Scientist: The target is a DUF6894 domain-containing protein from Brevundimonas: MATYDFILSGVDAEMSLEGAASTDAEAWREAILFLSEMLREKPVREGGAFSLQIIVRNEGREICRVGASAH

The starting antibody Fv, with each chain numbered sequentially: VH: EVQLVQSGAEVKKPGESLKISCKGSGYTGRLDLIGWVRQMPGKGLEWMGIILPSRSLTRYSPSFQGQVTISADKSITTAYLQWSSLKASDTAMYYCARAGLWSGGENDALWGQGTLVTVSS VL: DIVMTQTPLSSPVTLGQPASISCRSSQSVVFSDGITQLSWLQQRPGQPPRLLIYEVSNRASGVPDRFSGSGAGTDFTLKISRVEAEDVGVYYCMQINKLPFTFGGGTKVEIK

The two are predicted to dock like this:
């Protein structure tokens, strides 16, 4: 198990959360699943525009970026 | 109705381990963050860290990184705060609180009743 | 870290008179969507904190309308229009815009 940082933007607070995964591929899959939950539970707000991103890093090395937006 | 119910008061000696709990009852959202807050006697409130139980993701306040462990068991909707070796300076009231990742008003209003931890010889 | 500074530290008030509590943040607490993530908590003696005001000015459910919040930028105010005995306690501002989430130092409201 290795430690990964999940850096969120576009949520109601700027945050970085830490989690474990066995491989970079599993960390990437975890980020996709996390993004899907965030989108499913995203509240409807006026305007409707948003930009949501998760950056995954391991010891400073960027593994992936996943995101969604509406304009 | 959603509630956070914390484990009971603890009296411990320096060097002992301790794990206290915060159990959600009723519906808790999948993206509810559970945070731990310390209140030292006669002092204000300090965030210790948070956990997203659905993904087992954590973030510690810098002041508490390496001092405590925050964990969860999502199958029983319970978050934990634990020390491997208590110090007298850990004497405080500890609260858990729900914060939504999508915070939006009153959904972030839920606080546990508190757990008093007393550490003395 | 975003430092939250409250004044006064103590506010002794005659029953039925107003109270005003100030909170200043060291950085903007306006999130990227324009929402200001500033809350007020009340802690009555011997009780856990409870939410009074969220997003600067919205009263939480069950909070009397004598409580009001206002402010913009980095300066925020909680007002109690007519202090009642049940309002005794410590009031905290709190920001949830940026980790670590931080609290003001607290303002004790008491009846003189």
């Amino acid at each position: 198990m290795a430690t990964y940082d999940f850096i969120l933007s576009g949520v109601d607070a700027e945050m970085s959360l830490e989690g474990a995964a066995s491989t970079d591929a599993e960390a990437w899959r975890e980020a996709i699943l996390f993004l899907s939950e965030m989108l499913r539970e995203k509240p409807v707000r006026e305007g409707g525009a948003f930009s949501l991103q998760i950056i995954v890093r391991n010891e400073g090395r960027e593994i992936c970026r996943v995101g969604a937006s509406a304009h | 109705e959603v509630q956070l119910v914390q484990s009971g008061a603890e009296v411990k000696k320096p060097g002992e381990s301790l794990k206290i709990s915060c159990k959600g009852s009723g519906y808790t959202g999948r993206l509810d963050l559970i945070g731990w807050v310390r209140q030292m006697p006669g002092k204000g409130l300090e965030w210790m860290g948070i956990i997203l139980p659905s993904r087992s993701l954590t973030r510690y306040s810098p002041s508490f990184q390496g001092q405590v462990t925050i964990s969860a068991d999502k199958s029983i909707t319970t978050a934990y705060l634990q020390w491997s070796s208590l110090k007298a300076s850990d004497t405080a009231m500890y609260y858990c609180a729900r914060a939504g990742l999508w915070s939006g008003g009153e959904n972030d209003a839920l606080w546990g009743q508190g757990t008093l931890v007393t550490v003395s010889s | 870290d975003i430092v939250m500074t409250q004044t006064p530290l103590s506010s002794p008030v005659t029953l039925g008179q107003p109270a005003s509590i100030s909170c200043r943040s060291s950085q903007s607490v306006v999130f990227s969507d324009g929402i200001t993530q500033l809350s007020w908590l009340q802690q009555r003696p011997g009780q856990p904190p409870r939410l009074l005001i969220y997003e600067v000015s919205n009263r939480a459910s069950g909070v009397p309308d004598r409580f009001s919040g206002s402010g913009a930028g980095t300066d925020f105010t909680l007002k109690i229009s007519r202090v009642e005995a049940e309002d005794v306690g410590v009031y905290y501002c709190m920001q949830i815009n940026k980790l670590p989430f931080t609290f003001g130092g607290g303002t004790k409201v008491e009846i003189k």

All structures and binding effects here are computed, not measured.

What do heavy R55V, heavy L57H and light I96H do to the strength of the complex? Heavy R55 forms salt bridges with target E30 and E37, heavy L57 touches target F6, L17, E18 and F34, and light I96 grazes target A13.

Colleague: They are predicted to weaken it greatly, so the start remains the working design. Valine loses both bridges, heavy H57 trades target F34 for G19, and light H96 makes no lasting contact. The lost charge pairing is a likely cause.

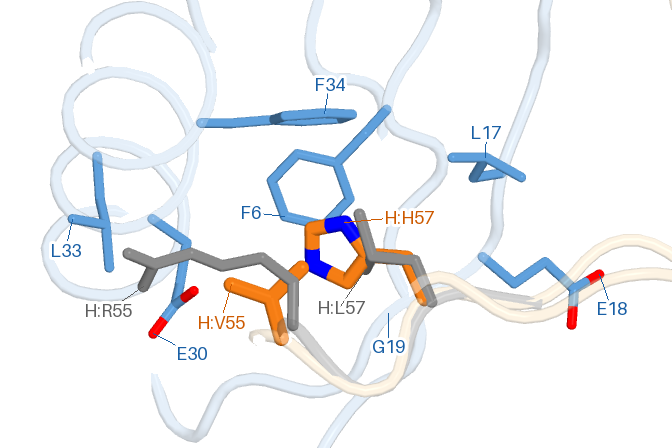
Heavy L57H and R55V near target F6, E30 and F34, with old side chains gray, new ones orange and target residues blue. Throughout, dashed lines are the polar contacts of just the one model drawn; the description keeps to bonds found in a majority of the models.

Scientist: Should a variant with heavy L33W and S56N bind worse? The leucine touches target M15, while the serine brushes E18 and G19.

Colleague: Yes, it is predicted to. Tryptophan reaches target L17, F34, M38 and E41, but heavy L31 loses contacts on that helix, suggesting the large ring crowds its neighbor.

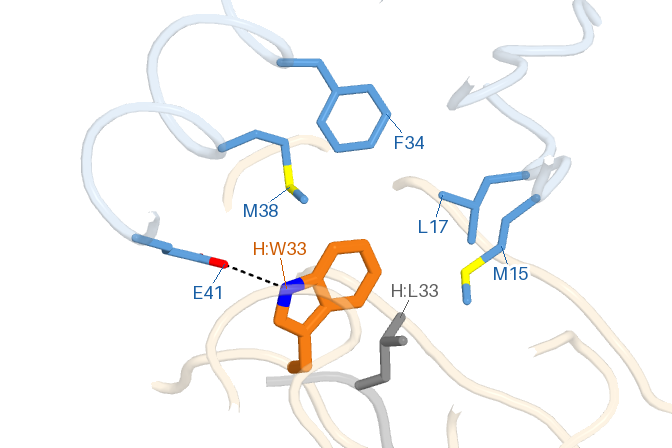
Heavy L33W amid target M15, F34 and M38.

Scientist: Do heavy S56R, L101N and G104L damage the interface? The leucine lies against target V11, M15, F34 and M38; the others are peripheral.

Colleague: Yes, predicted binding suffers. Asparagine leaves that hydrophobic patch, probably because it is too polar, and the other positions stay peripheral.

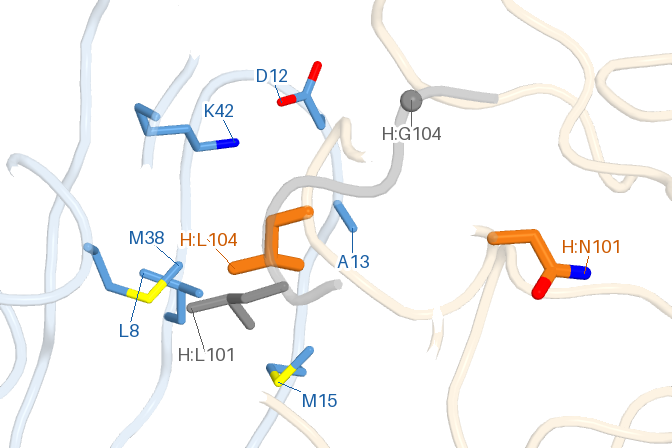
Heavy L101N and G104L near target D12, M15 and M38, with the old binder overlaid on the new pose.

Scientist: Does a variant with light V30L and I96E hold on more tightly? The valine has no stable contact, and the isoleucine grazes target A13.

Colleague: Seemingly yes, by prediction, and it becomes the working design. Leucine stays off the target and glutamate only skims its D12 and A13, so direct contacts don't explain this. The effect may be indirect, as heavy L101 gains a backbone hydrogen bond with target D12.

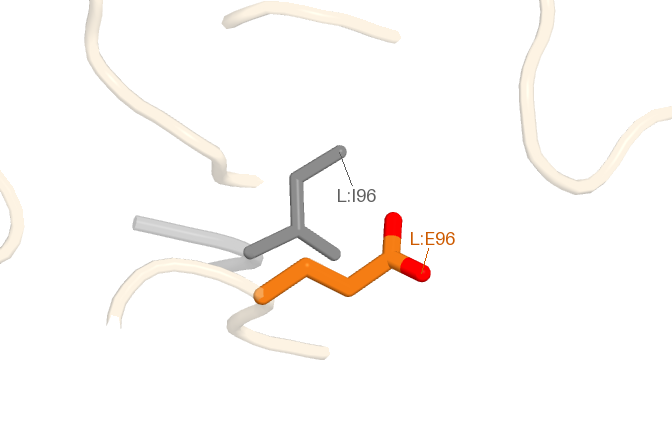
The light I96E mutation.

Scientist: Is binding lower or higher after heavy W102R and light Q37H? The tryptophan covers target V11, M38, K42 and P43; the glutamine just reaches D12.

Colleague: Essentially the same in the model, so neither is kept. Heavy R102 retains target K42, and both new residues hydrogen-bond with target D12, perhaps offsetting the lost ring.

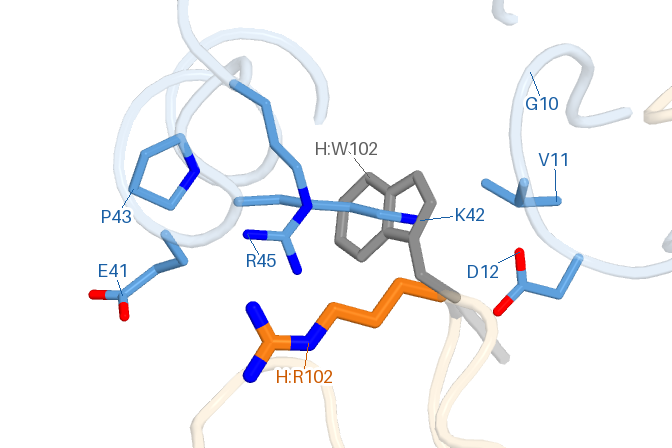
Heavy W102R near target V11, D12 and K42.

Scientist: How do heavy D108Y, light Q37R and light N97V affect the complex? The aspartate has no lasting contact, the glutamine brushes target D12, and the asparagine's backbone pairs with target E14.

Colleague: They are predicted to strengthen it, and all three join the working design. Light R37 forms a salt bridge with target D12 and hydrogen-bonds to its backbone. Valine preserves the backbone pairing and tyrosine stays clear, so arginine is the likeliest contributor, though no variant isolates it.

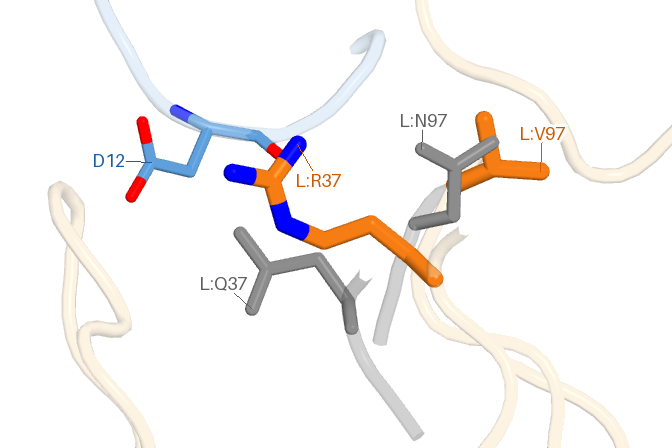
Light N97V and Q37R with target D12.

Scientist: Should heavy L31G and T58V make binding worse? The leucine rests on target F34, E37, M38 and E41, and the threonine's backbone pairs with E18.

Colleague: No, expect about the same, and the working design stands. Glycine gives up nearly all that packing, which may therefore be dispensable. Valine keeps the backbone bond.

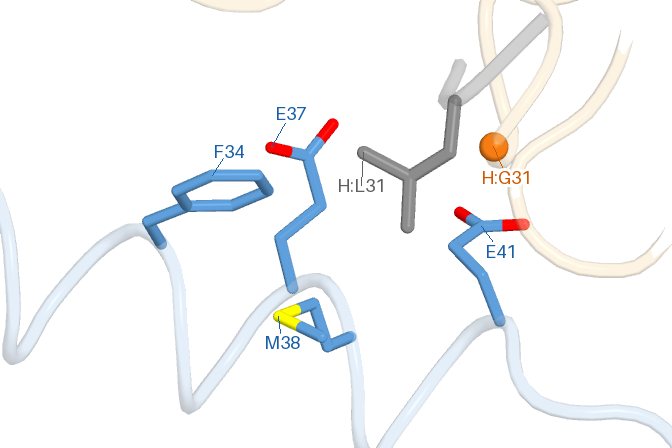
Heavy L31G beside target F34, E37, M38 and E41.

Scientist: Would heavy S54A and light F31Y harm the interface? The serine skims target E37; the phenylalanine lines target D12, A13 and E14.

Colleague: No, predicted binding holds, though neither is adopted. Alanine loses touch, while tyrosine hydrogen-bonds to the backbone of target V11 and A13. Those bonds may merely replace ones to water.

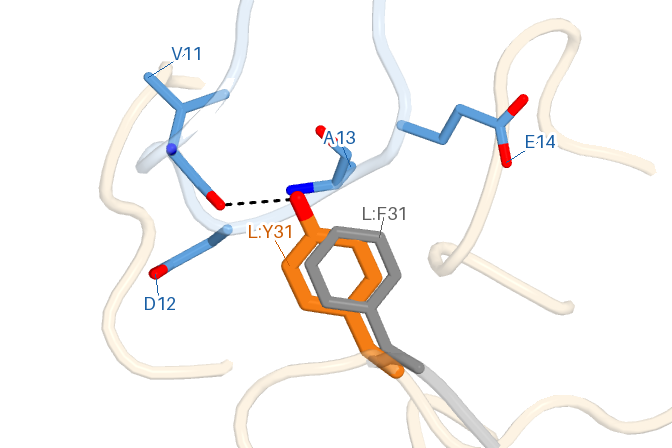
Light F31Y along target V11 to E14.

Scientist: Is the grip tighter with heavy R55G and light L99P? The arginine bridges target E30 and E37; the leucine touches M15 and pairs backbones with E14.

Colleague: Seemingly not; the modelled grip loosens sharply and the pose shifts. Glycine loses the bridges, and proline, lacking an amide hydrogen, loses the backbone bond. Either could be responsible.

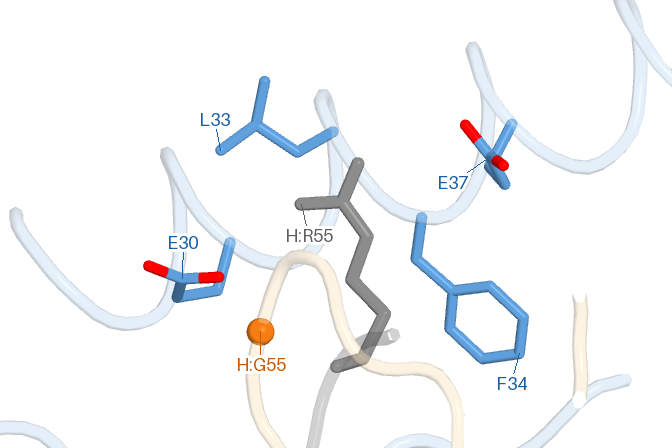
Heavy R55G facing target E30, L33 and E37.

Scientist: Does binding fall or rise with heavy R55Y and W102Y? Besides its bridges, the arginine touches target L33, while the tryptophan spans target V11, D12, M38 and E41 to P43.

Colleague: Neither, by prediction, so the working design stays. Heavy Y55 lies along target E30, L33 and F34 and hydrogen-bonds to E37, apparently compensating for the charge. Heavy Y102 retains most of tryptophan's packing.

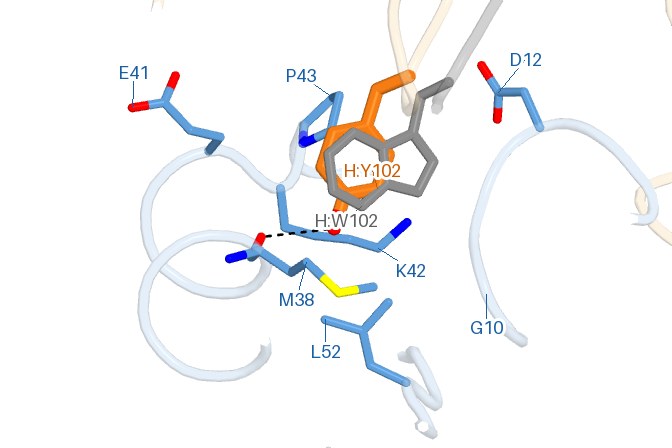
Heavy W102Y near target M38, K42 and P43.

Scientist: What do heavy T58H and R59Y do to binding strength? The threonine pairs with target E18, and the arginine bridges to D5 and hydrogen-bonds to S16.

Colleague: Nothing notable is predicted, and neither is kept. Tyrosine loses arginine's bonds, but histidine adds hydrogen bonds to target E18, so the effects may cancel.

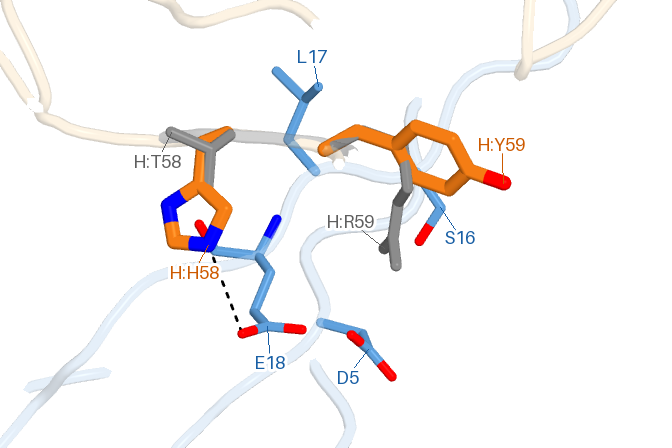
Heavy R59Y and T58H by target D5, S16 and E18.

Scientist: Should heavy T58F, R59L and L101R bind worse than the working design? The first two positions contact target E18, D5 and S16, and heavy L101 fills the hydrophobic patch.

Colleague: Yes, far worse in the prediction. Heavy R101 abandons the patch, where burying a charge would probably be costly. Heavy L59 also loses the bonds to target D5 and S16, while phenylalanine keeps the backbone pairing.

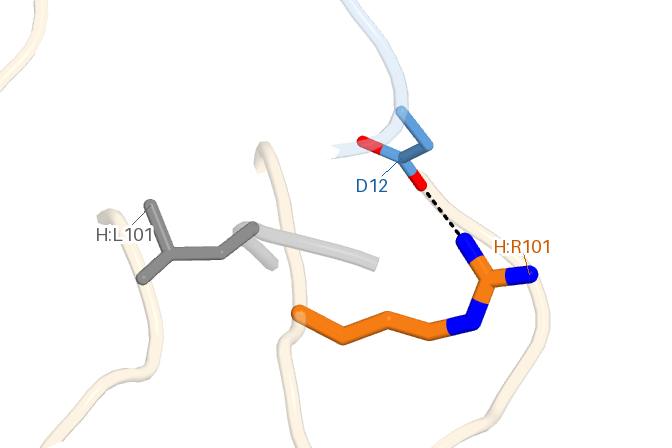
Heavy L101R near target D12, with the old binder overlaid on the new pose.

Scientist: Do heavy R30I and T58K hurt the interface? The arginine forms a salt bridge with target E37, and the threonine has its backbone bond to E18.

Colleague: No, binding is expected to hold, leaving the working design unchanged. Isoleucine sits against target E37 and E41, perhaps making up for the bridge, and lysine preserves the backbone bond.

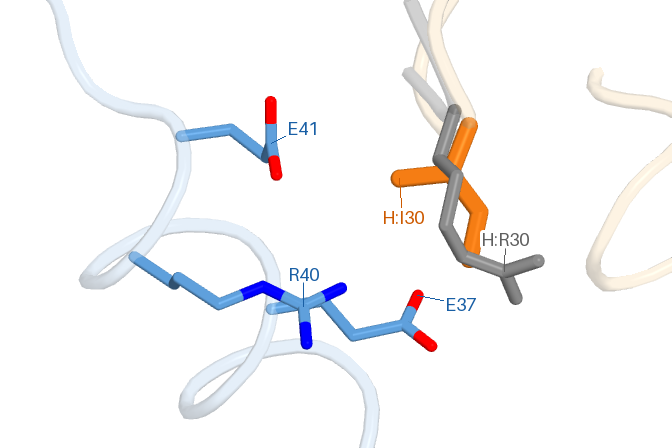
Heavy R30I beside target E37, R40 and E41.

Scientist: Does a variant with heavy R55L, heavy L101W and light F31M hold tighter? The old residues meet, respectively, the target's E30 and E37, its hydrophobic patch, and its D12 to E14 loop.

Colleague: Seemingly not; its predicted hold is far looser. Leucine forfeits the bridges and methionine keeps only target D12. Tryptophan still occupies the patch but loses the backbone bond to D12, possibly through its bulk. The individual effects can't be separated.

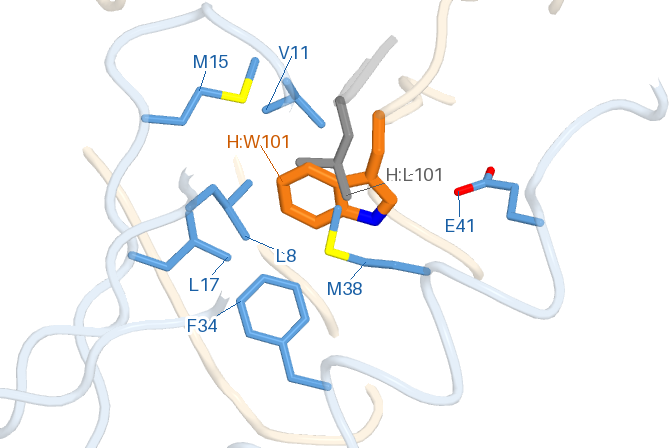
Heavy L101W among target L8, M15, F34 and M38.

Scientist: Is binding lower or higher after heavy L101I and G104Q? The leucine fills that patch, and the glycine grazes target D12.

Colleague: Computed binding is essentially unchanged, so neither is kept. Isoleucine retains target V11, M15, M38 and the backbone bond, probably because it resembles leucine in size and character. Glutamine reaches target P43.

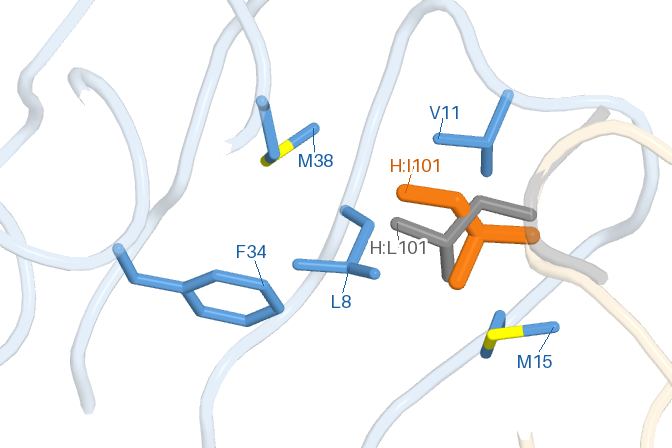
Heavy L101I among target V11, M15 and M38.

Scientist: Which design comes out best?

Colleague: The one carrying light V30L, Q37R, I96E and N97V with heavy D108Y, predicted to bind far better than the start: VH: EVQLVQSGAEVKKPGESLKISCKGSGYTGRLDLIGWVRQMPGKGLEWMGIILPSRSLTRYSPSFQGQVTISADKSITTAYLQWSSLKASDTAMYYCARAGLWSGGENYALWGQGTLVTVSS VL: DIVMTQTPLSSPVTLGQPASISCRSSQSVLFSDGITRLSWLQQRPGQPPRLLIYEVSNRASGVPDRFSGSGAGTDFTLKISRVEAEDVGVYYCMQEVKLPFTFGGGTKVEIK

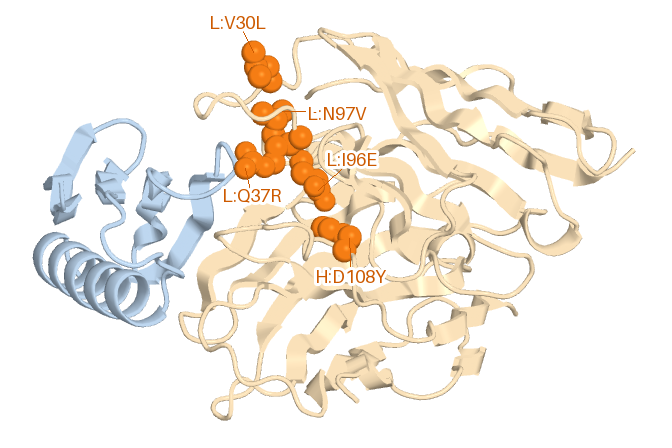
The final complex, target pale blue and binder pale orange, with mutated side chains as orange spheres.

Scientist: So what does this target want from a binder?

Colleague: The mutations came in groups, so each preference is an inference. The predictions favor leucine or isoleucine at heavy 101 for the hydrophobic patch, arginine or tyrosine at heavy 55 for target E30 and E37, and arginine at light 37 for target D12. They also favor the light L30 and E96 pair, and intact backbone bonds to target D12, E14 and E18. Heavy 58 accepts varied side chains, and heavy 102 keeps its broad packing with an aromatic ring.

They disfavor polar, charged or oversized residues at heavy 101, glycine or aliphatic residues at heavy 55, tryptophan at heavy 33, and possibly proline at light 99.